# Designing a nanobody against gamma-glutamyl cyclotransferase

The target is a gamma-glutamyl cyclotransferase from Bacillota, or possibly one domain of it.

Target sequence: MKVEKRLNVAYGSNLNLGQMVMRCKAAKVYGKGMLKGYRLLFKGQMENAYCTIEKKRGGKVPVVVWELEPEDEKALDFYEGYPRFYEKEDVKVTLEDGTVITAMVYIMTDKILDRIHLNLPSRSYLETVKEGYKAAGFDETFIEEALAISEKAIKKYPPKFL

Starting nanobody: QWQLVESGGGLVQAGGSLRLSCTASGFTSSPDVMGWYRQTAGNEREWVAFIWLDGITKYADSVKGRFTISRDNAKNTVYLQMNSLKPEDTAVYYCATDKGPDSGGGPGGVYWGQGTPVTVSS

Computed backbone of the complex, before any changes:
Amino acid sequence: MKVEKRLNVAYGSNLNLGQMVMRCKAAKVYGKGMLKGYRLLFKGQMENAYCTIEKKRGGKVPVVVWELEPEDEKALDFYEGYPRFYEKEDVKVTLEDGTVITAMVYIMTDKILDRIHLNLPSRSYLETVKEGYKAAGFDETFIEEALAISEKAIKKYPPKFL
Amino acid sequence: QWQLVESGGGLVQAGGSLRLSCTASGFTSSPDVMGWYRQTAGNEREWVAFIWLDGITKYADSVKGRFTISRDNAKNTVYLQMNSLKPEDTAVYYCATDKGPDSGGGPGGVYWGQGTPVTVSS
């Protein structure tokens, strides 16, 4: 049986191999690379923010590209709360060997922005992302920059629901 | 409300066997996937075995052929039969599941039990 496979970009908790293996029965690492023109952010509720990306001229985000079977994409759609929390976009990824591929990425939707703010993740979620960075050999300063952006935003615009 | 209750850990001699179990309870749907991670002192948790509702299983290379995962879907219980145990299998074993998105909105996540220690002596 021939089944068309899909390339998917991971930049957050799906970098974590141990969790991704549980989440997707057949997913395999296709490669590692850089998503240019984007920056990493944390958005959500206080101490419950999750990774997203947004367009930023000159920005970049290190990524792992997964090869997904159709059942794996269905499982990720459920986990990501697609389409209510994350939407799908096609993006260009520059792989380590310099080749450019097109792959799908989950990006947090702007349809819930009145409930989702630049904020800090839970300790557990942050540790999950850091484990993925360490395993992939990624520079954790990308995470530190995203945290700093949230910390600055919280100081300027304290949470409205306090 | 998720509760993962693990049992079956203990001390066993090399070459021996242990059977771990873990029951998921709460007011949510049965978890699609359940399984086991383990952690040795000073190291990150590593995955061991997973089983899905449809019966598909996945094993880490280090345990293939020695460990068998099974589940009783009616009881939301997963079992790990560990045979031919080696000193290298000494770890804290954690039951885990990946819960779906919550009703308040947000992606799902991995939920962990408290862990059950396994010591394999030579």

The target's site includes helical residues Gly18, Gln19, Val21, Met22, Arg23, Phe78 and Tyr79, loop residues Lys25 and Phe85, and strand residues Tyr50 and Tyr86. Numbering is sequential along each chain, not an antibody scheme.

All structures and binding changes here are computed predictions, not observations. Each mutant is made from, and compared with, the working design, the best so far.

## T97I + G109K

In CDR3, Thr97 grazes target Met22 and Gly109 grazes target Tyr79. What do isoleucine and lysine do here?

Prediction: The pair is predicted to be tolerated, without gain, and is not kept. Both new side chains make only glancing contact. Added hydrogen bonds elsewhere, to target Arg23 and Tyr79, bring no evident benefit.

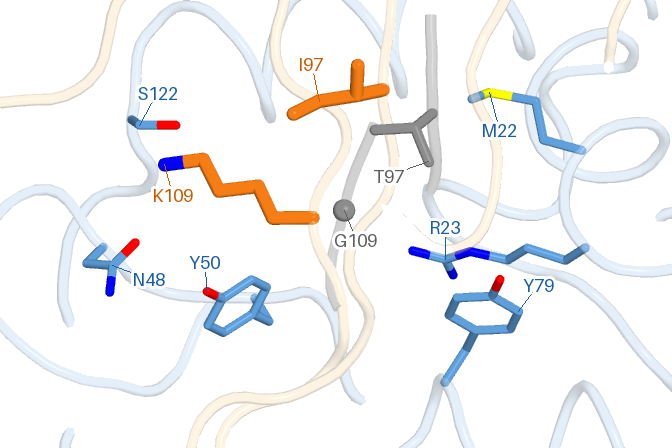
G109K and T97I (old side chains gray, new orange), with target residues including Met22, Arg23 and Tyr79 in blue. Here and below, any dashes link polar atoms that lie close in one sampled model; the text follows the consensus of the predictions, so the two can differ.

## I56A + G100Y + P101M

Binder Ile56 rests against target Lys25; Pro101 contacts target Phe78, which Gly100 skims. What if the first shrinks and the others grow?

Prediction: Predicted binding is far weaker, and no reliable pose emerges. Bulkier residues may disturb CDR3, but the mutations cannot be separated.

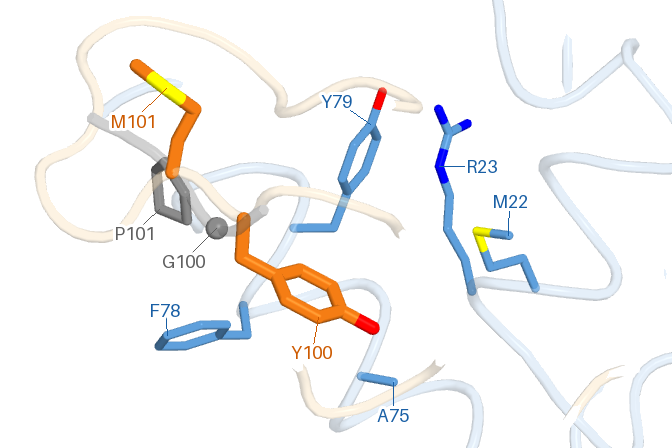
G100Y and P101M, with target Phe78 and Tyr79.

## F50H + D54Q

In CDR2, Phe50 covers target Val21 and Met22, while Asp54 forms a salt bridge with target Lys25. How do histidine and glutamine compare?

Prediction: Predicted affinity falls sharply, leaving the binder's placement uncertain. Making a hydrophobic contact more polar while removing a charge pair is a plausible cause.

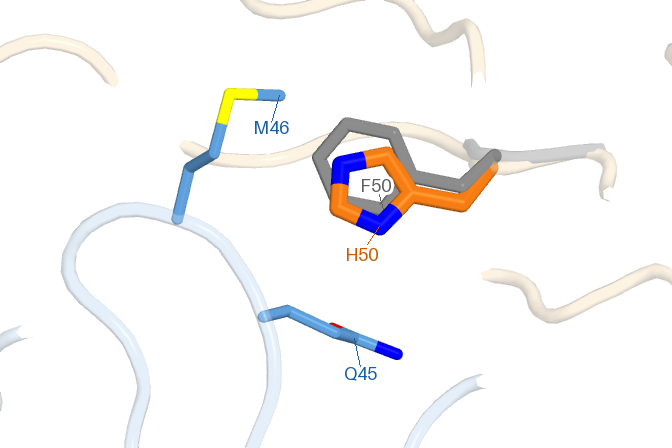
F50H with target Gln45 and Met46, the old binder overlaid on the new pose.

## D54Y + G108Y

Binder Asp54 pairs with target Lys25, and Gly108 hydrogen-bonds through its backbone to target Tyr79. What happens with tyrosine at both?

Prediction: The modelled interface deteriorates badly, with no dependable pose. Tyrosine cannot form the salt bridge, and replacing glycine may obstruct the backbone's close approach.

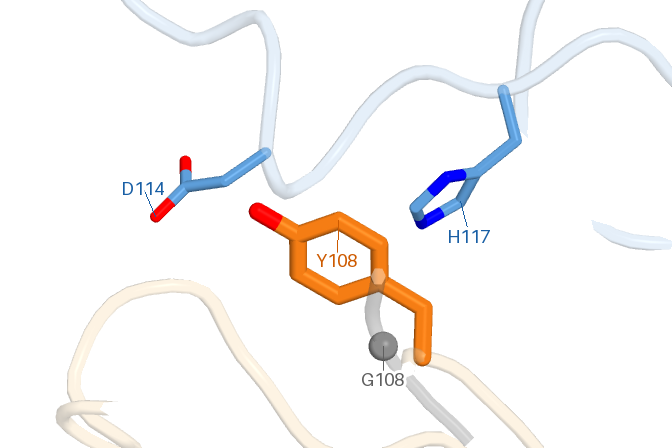
G108Y with target Asp114 and His117, the old binder overlaid on the new pose.

## I56T + G109K

Binder Ile56 leans on target Lys25, and Gly109 brushes target Tyr79. How do threonine and lysine fare?

Prediction: Predicted binding is stronger, and this becomes the working design. Thr56 keeps its contact, Lys109 hydrogen-bonds to target Asn48, Gly108 bonds to target Arg23, and Pro107 meets target Glu80. Those last contacts also appear in the neutral T97I + G109K, so they probably do not explain the gain alone.

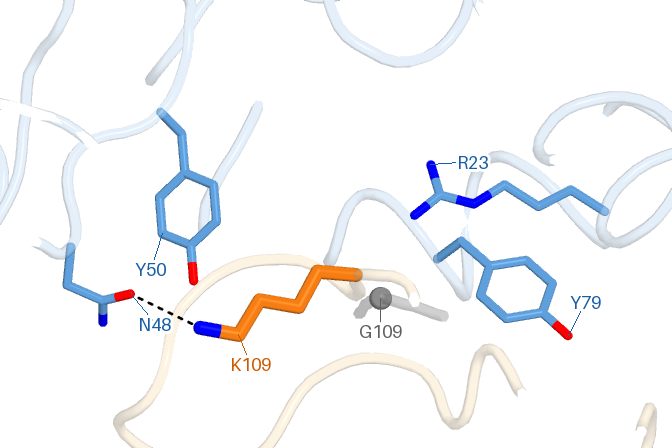
G109K with target Arg23, Asn48, Tyr50 and Tyr79.

## V33M

Val33 in CDR1 sits against target Met22. What does a longer side chain do?

Prediction: This mutant is expected to be a much weaker binder. Its pose is unresolved; methionine probably overfills a snug space.

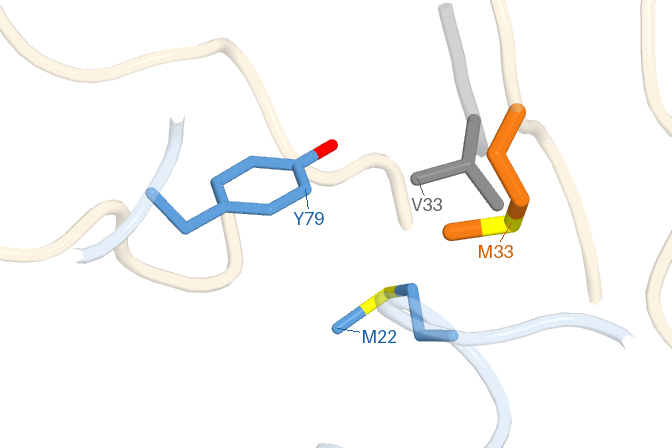
V33M with target Met22 and Tyr79.

## G100L + S103R + G106K

In CDR3, Gly100 skims target Phe78 and Tyr79, Ser103 has no lasting partner, and Gly106 skims target Tyr50 and Phe85. What follows from adding bulk and positive charge?

Prediction: Predicted affinity falls steeply. Leu100 settles against target Phe78 and Lys106 hydrogen-bonds to target Gln45, but Pro107 loses target Glu80. These contacts hardly explain so large a drop.

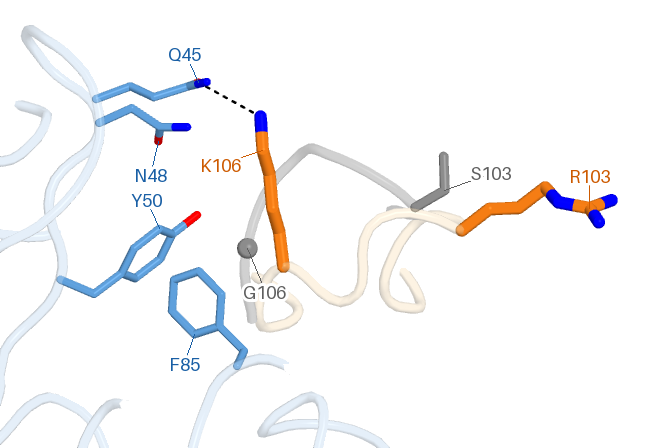
G106K and S103R, with target Gln45, Tyr50 and Phe85.

## W52M + T56S + G105R

Binder Trp52 lies across target Met22 and Lys25, hydrogen-bonding to the former's backbone. Thr56 also touches that lysine, while Gly105 has no steady contact. What do methionine, serine and arginine change?

Prediction: The combination is predicted to be very damaging. Met52 scarcely reaches target Met22, Ser56 disengages, Arg105 only grazes target Phe85, and Asp54 loses its salt bridge. The smaller CDR2 residues likely leave target Lys25 unsupported.

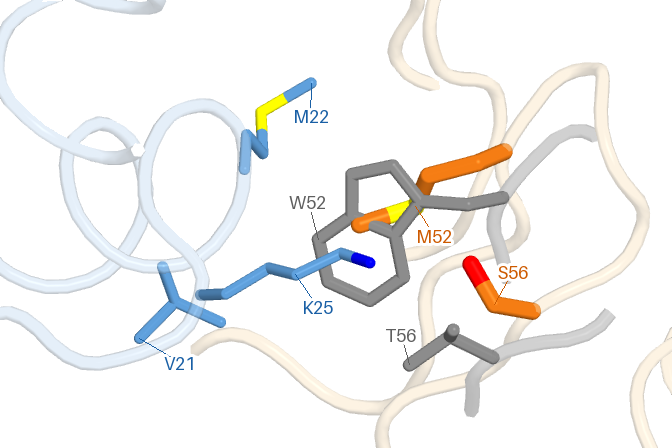
W52M and T56S, with target Val21, Met22 and Lys25.

## D98I

Asp98 in CDR3 contacts target Met22, Arg23 and Tyr79, forming a salt bridge with the arginine. What if it becomes hydrophobic?

Prediction: Predicted affinity rises, and D98I joins the working design. Ile98 keeps the same neighbours without the salt bridge, while Gly108 trades a hydrogen bond to target Arg23 for one to target Tyr79. Nonpolar packing apparently suits this spot, even though target Glu131 loses its salt bridge with binder Arg45 and lies near the like-charged binder Glu44.

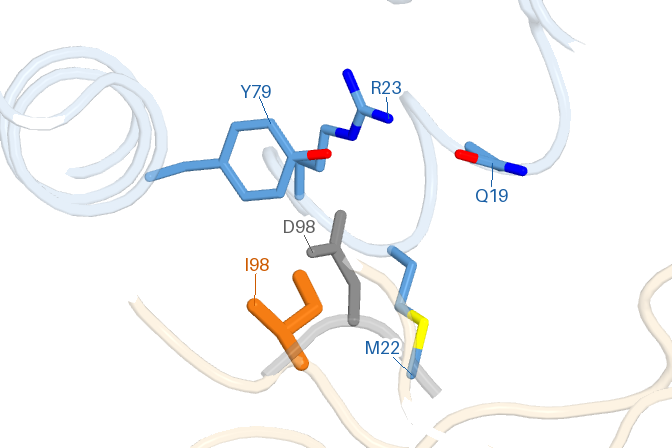
D98I with target Gln19, Met22, Arg23 and Tyr79.

## T56N + G104P + G106P

Binder Thr56 contacts target Lys25, while Gly104 and Gly106 brush target Arg115 and Phe85, respectively. How do asparagine and a stiffer CDR3 fare?

Prediction: Predicted binding is much weaker. Asn56 holds its contact and Pro106 presses on target Tyr50 and Phe85, but Gly108 loses a hydrogen bond to target Tyr79. The prolines may distort the loop.

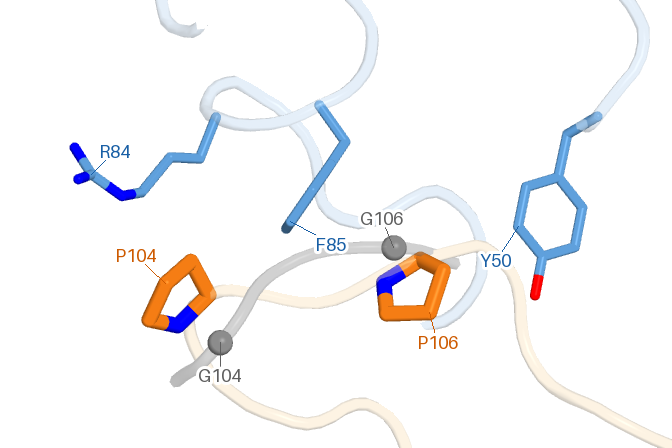
G106P and G104P, with target Tyr50, Arg84 and Phe85.

## F50Y + D54E + P107A

Binder Phe50 covers target Val21 and Met22, Asp54 pairs with target Lys25, and Pro107 nestles among target Tyr50, Glu80, Phe85 and Tyr86. What do tyrosine, glutamate and alanine do?

Prediction: The modelled interface deteriorates greatly. Both CDR2 replacements preserve their contacts, and the tyrosine adds a hydrogen bond to target Gly18. Ala107 loses target Glu80 and Tyr86, making it the likeliest, though unproven, cause.

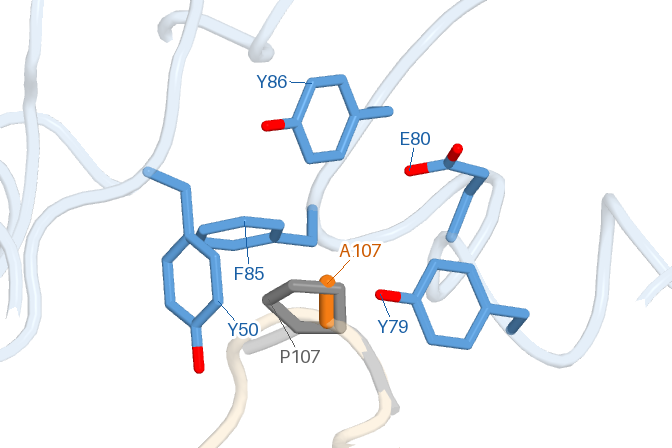
P107A with target Tyr50, Glu80, Phe85 and Tyr86.

## V33W

Binder Val33 abuts target Met22. How does an aromatic ring compare?

Prediction: Tryptophan is predicted to be highly damaging, yielding no trustworthy pose. Together with V33M, this suggests little spare room.

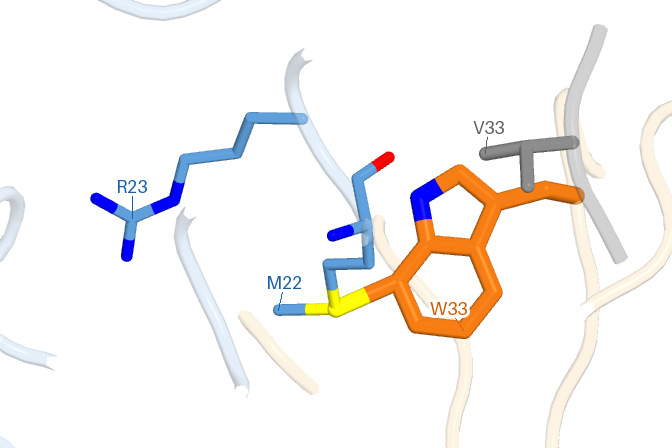
V33W with target Met22 and Arg23.

## G104E

Binder Gly104 lightly touches target Arg115. What does a negative charge do?

Prediction: Predicted affinity is essentially unchanged, and the working design stays. Glu104 finds no stable partner, perhaps facing solvent.

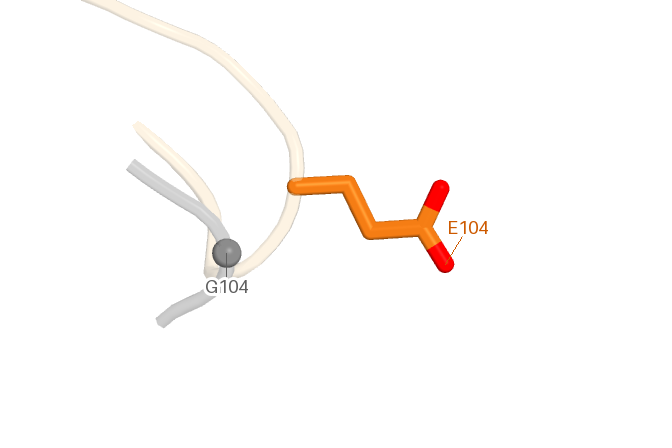
G104E, with no target residue near enough to draw.

## I98L + G104D + K109G

Binder Ile98 contacts target Met22, Arg23 and Tyr79. Gly104 skims target Arg115, and Lys109 now only grazes target Tyr79. What follows with leucine, aspartate and glycine?

Prediction: Expected binding is about the same, so nothing is carried forward. Leu98 loses only target Tyr79, Asp104 stays peripheral and Gly109 is disengaged, while CDR2 gains packing on target Gly18 and Val21. The lysine seems dispensable here.

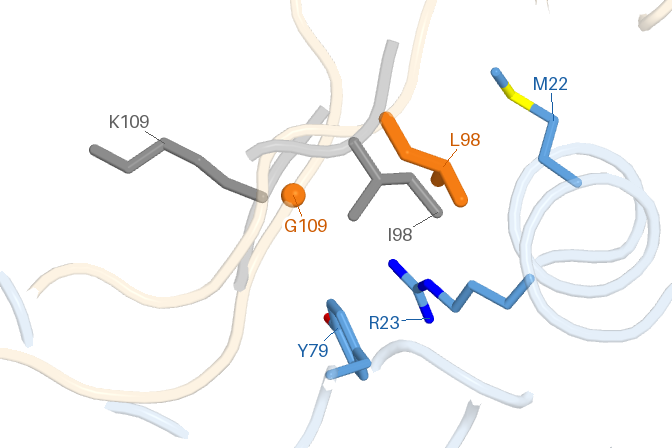
I98L and K109G, with target Met22, Arg23 and Tyr79.

## T56I + G100P + K109G

Binder Thr56 touches target Lys25, while Gly100 and Lys109 skim target Phe78 and Tyr79, respectively. What if 56 and 109 revert and 100 becomes proline?

Prediction: The modelled interface improves, giving a new working design. Pro100 sits against target Phe78, while contacts at 56 and 109 are unchanged. Proline may both cover the aromatic ring and steady the loop, though the reversions could contribute.

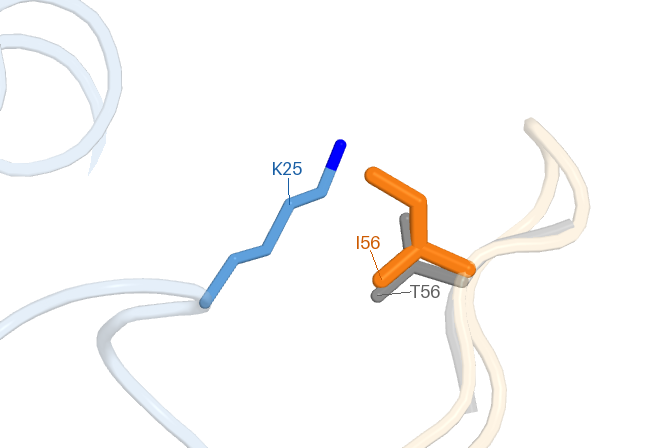
T56I with target Lys25.

## K58W + P107Y

Binder Lys58 contacts target Val21 and Lys25, hydrogen-bonding to the latter's backbone. Pro107 lies among target Tyr50, Tyr79, Glu80, Phe85 and Tyr86. How do aromatic replacements fare?

Prediction: A far weaker binder is expected, with no settled pose. Tyr107 may crowd the target's aromatic cluster, and Trp58 may forfeit the hydrogen bond.

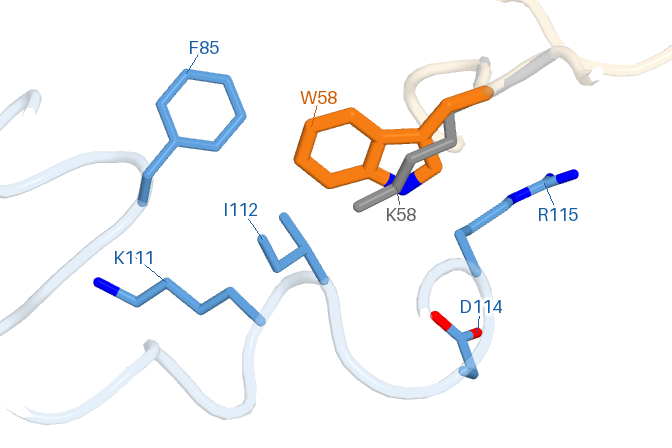
K58W with target Phe85, Ile112 and Arg115, the old binder overlaid on the new pose.

## K58Y + P101W + P107V

Binder Lys58 holds target Val21 and Lys25, Pro101 meets target Phe78 and Gly81, and Pro107 occupies the aromatic cluster. What do tyrosine, tryptophan and valine do?

Prediction: Predicted affinity falls heavily, and the binder cannot be placed reliably. Losing both prolines may reshape CDR3, although no mutation is isolated.

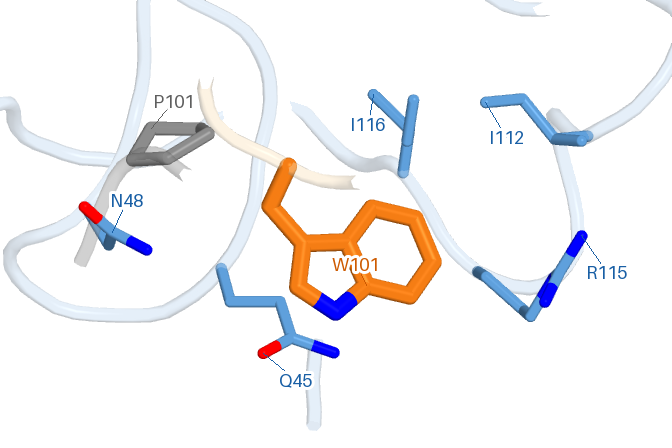
P101W with target Gln45, Asn48 and Arg115, the old binder overlaid on the new pose.

## The final design and what the target wants

The best design is the starting nanobody with D98I + G100P, since I56T and G109K have reverted. Its predicted binding is far stronger than the start's, and its interface is confidently modelled.

Final sequence: QWQLVESGGGLVQAGGSLRLSCTASGFTSSPDVMGWYRQTAGNEREWVAFIWLDGITKYADSVKGRFTISRDNAKNTVYLQMNSLKPEDTAVYYCATIKPPDSGGGPGGVYWGQGTPVTVSS

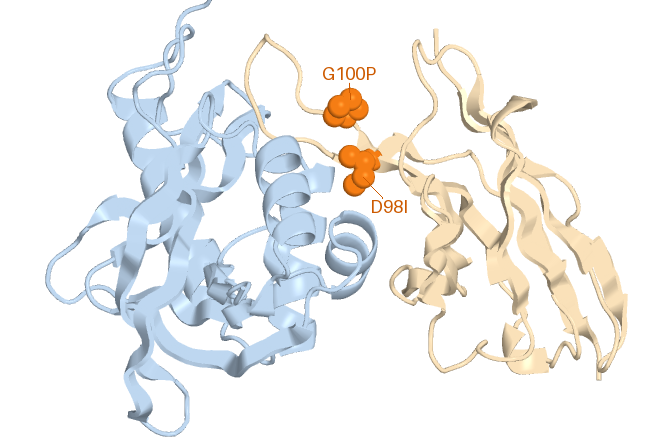
The final complex, target pale blue and binder pale orange, with side chains that differ from the start as orange spheres.

The predictions favor hydrophobic cover for target Val21 and Met22, supplied by compact Val33 and Val110 and aromatic Tyr37, Trp47, Phe50 and Trp52. Around target Lys25, they favor an acid at binder position 54, packing from Trp52 and Ile56, and a hydrogen bond from Lys58.

In CDR3, they favor a branched hydrophobic residue at 98, prolines at 100 and 101 against target Phe78, Pro107 in the aromatic cluster, and Gly108 for backbone bonds to target Tyr79. Charges at binder positions 104 and 109 offer no consistent advantage.

They argue most directly against enlarging binder Val33. On evidence from combined mutations only, they also discourage replacing binder Trp52, Pro107 or Gly108, neutralizing Asp54, and putting prolines or positive charges in positions 103 to 106.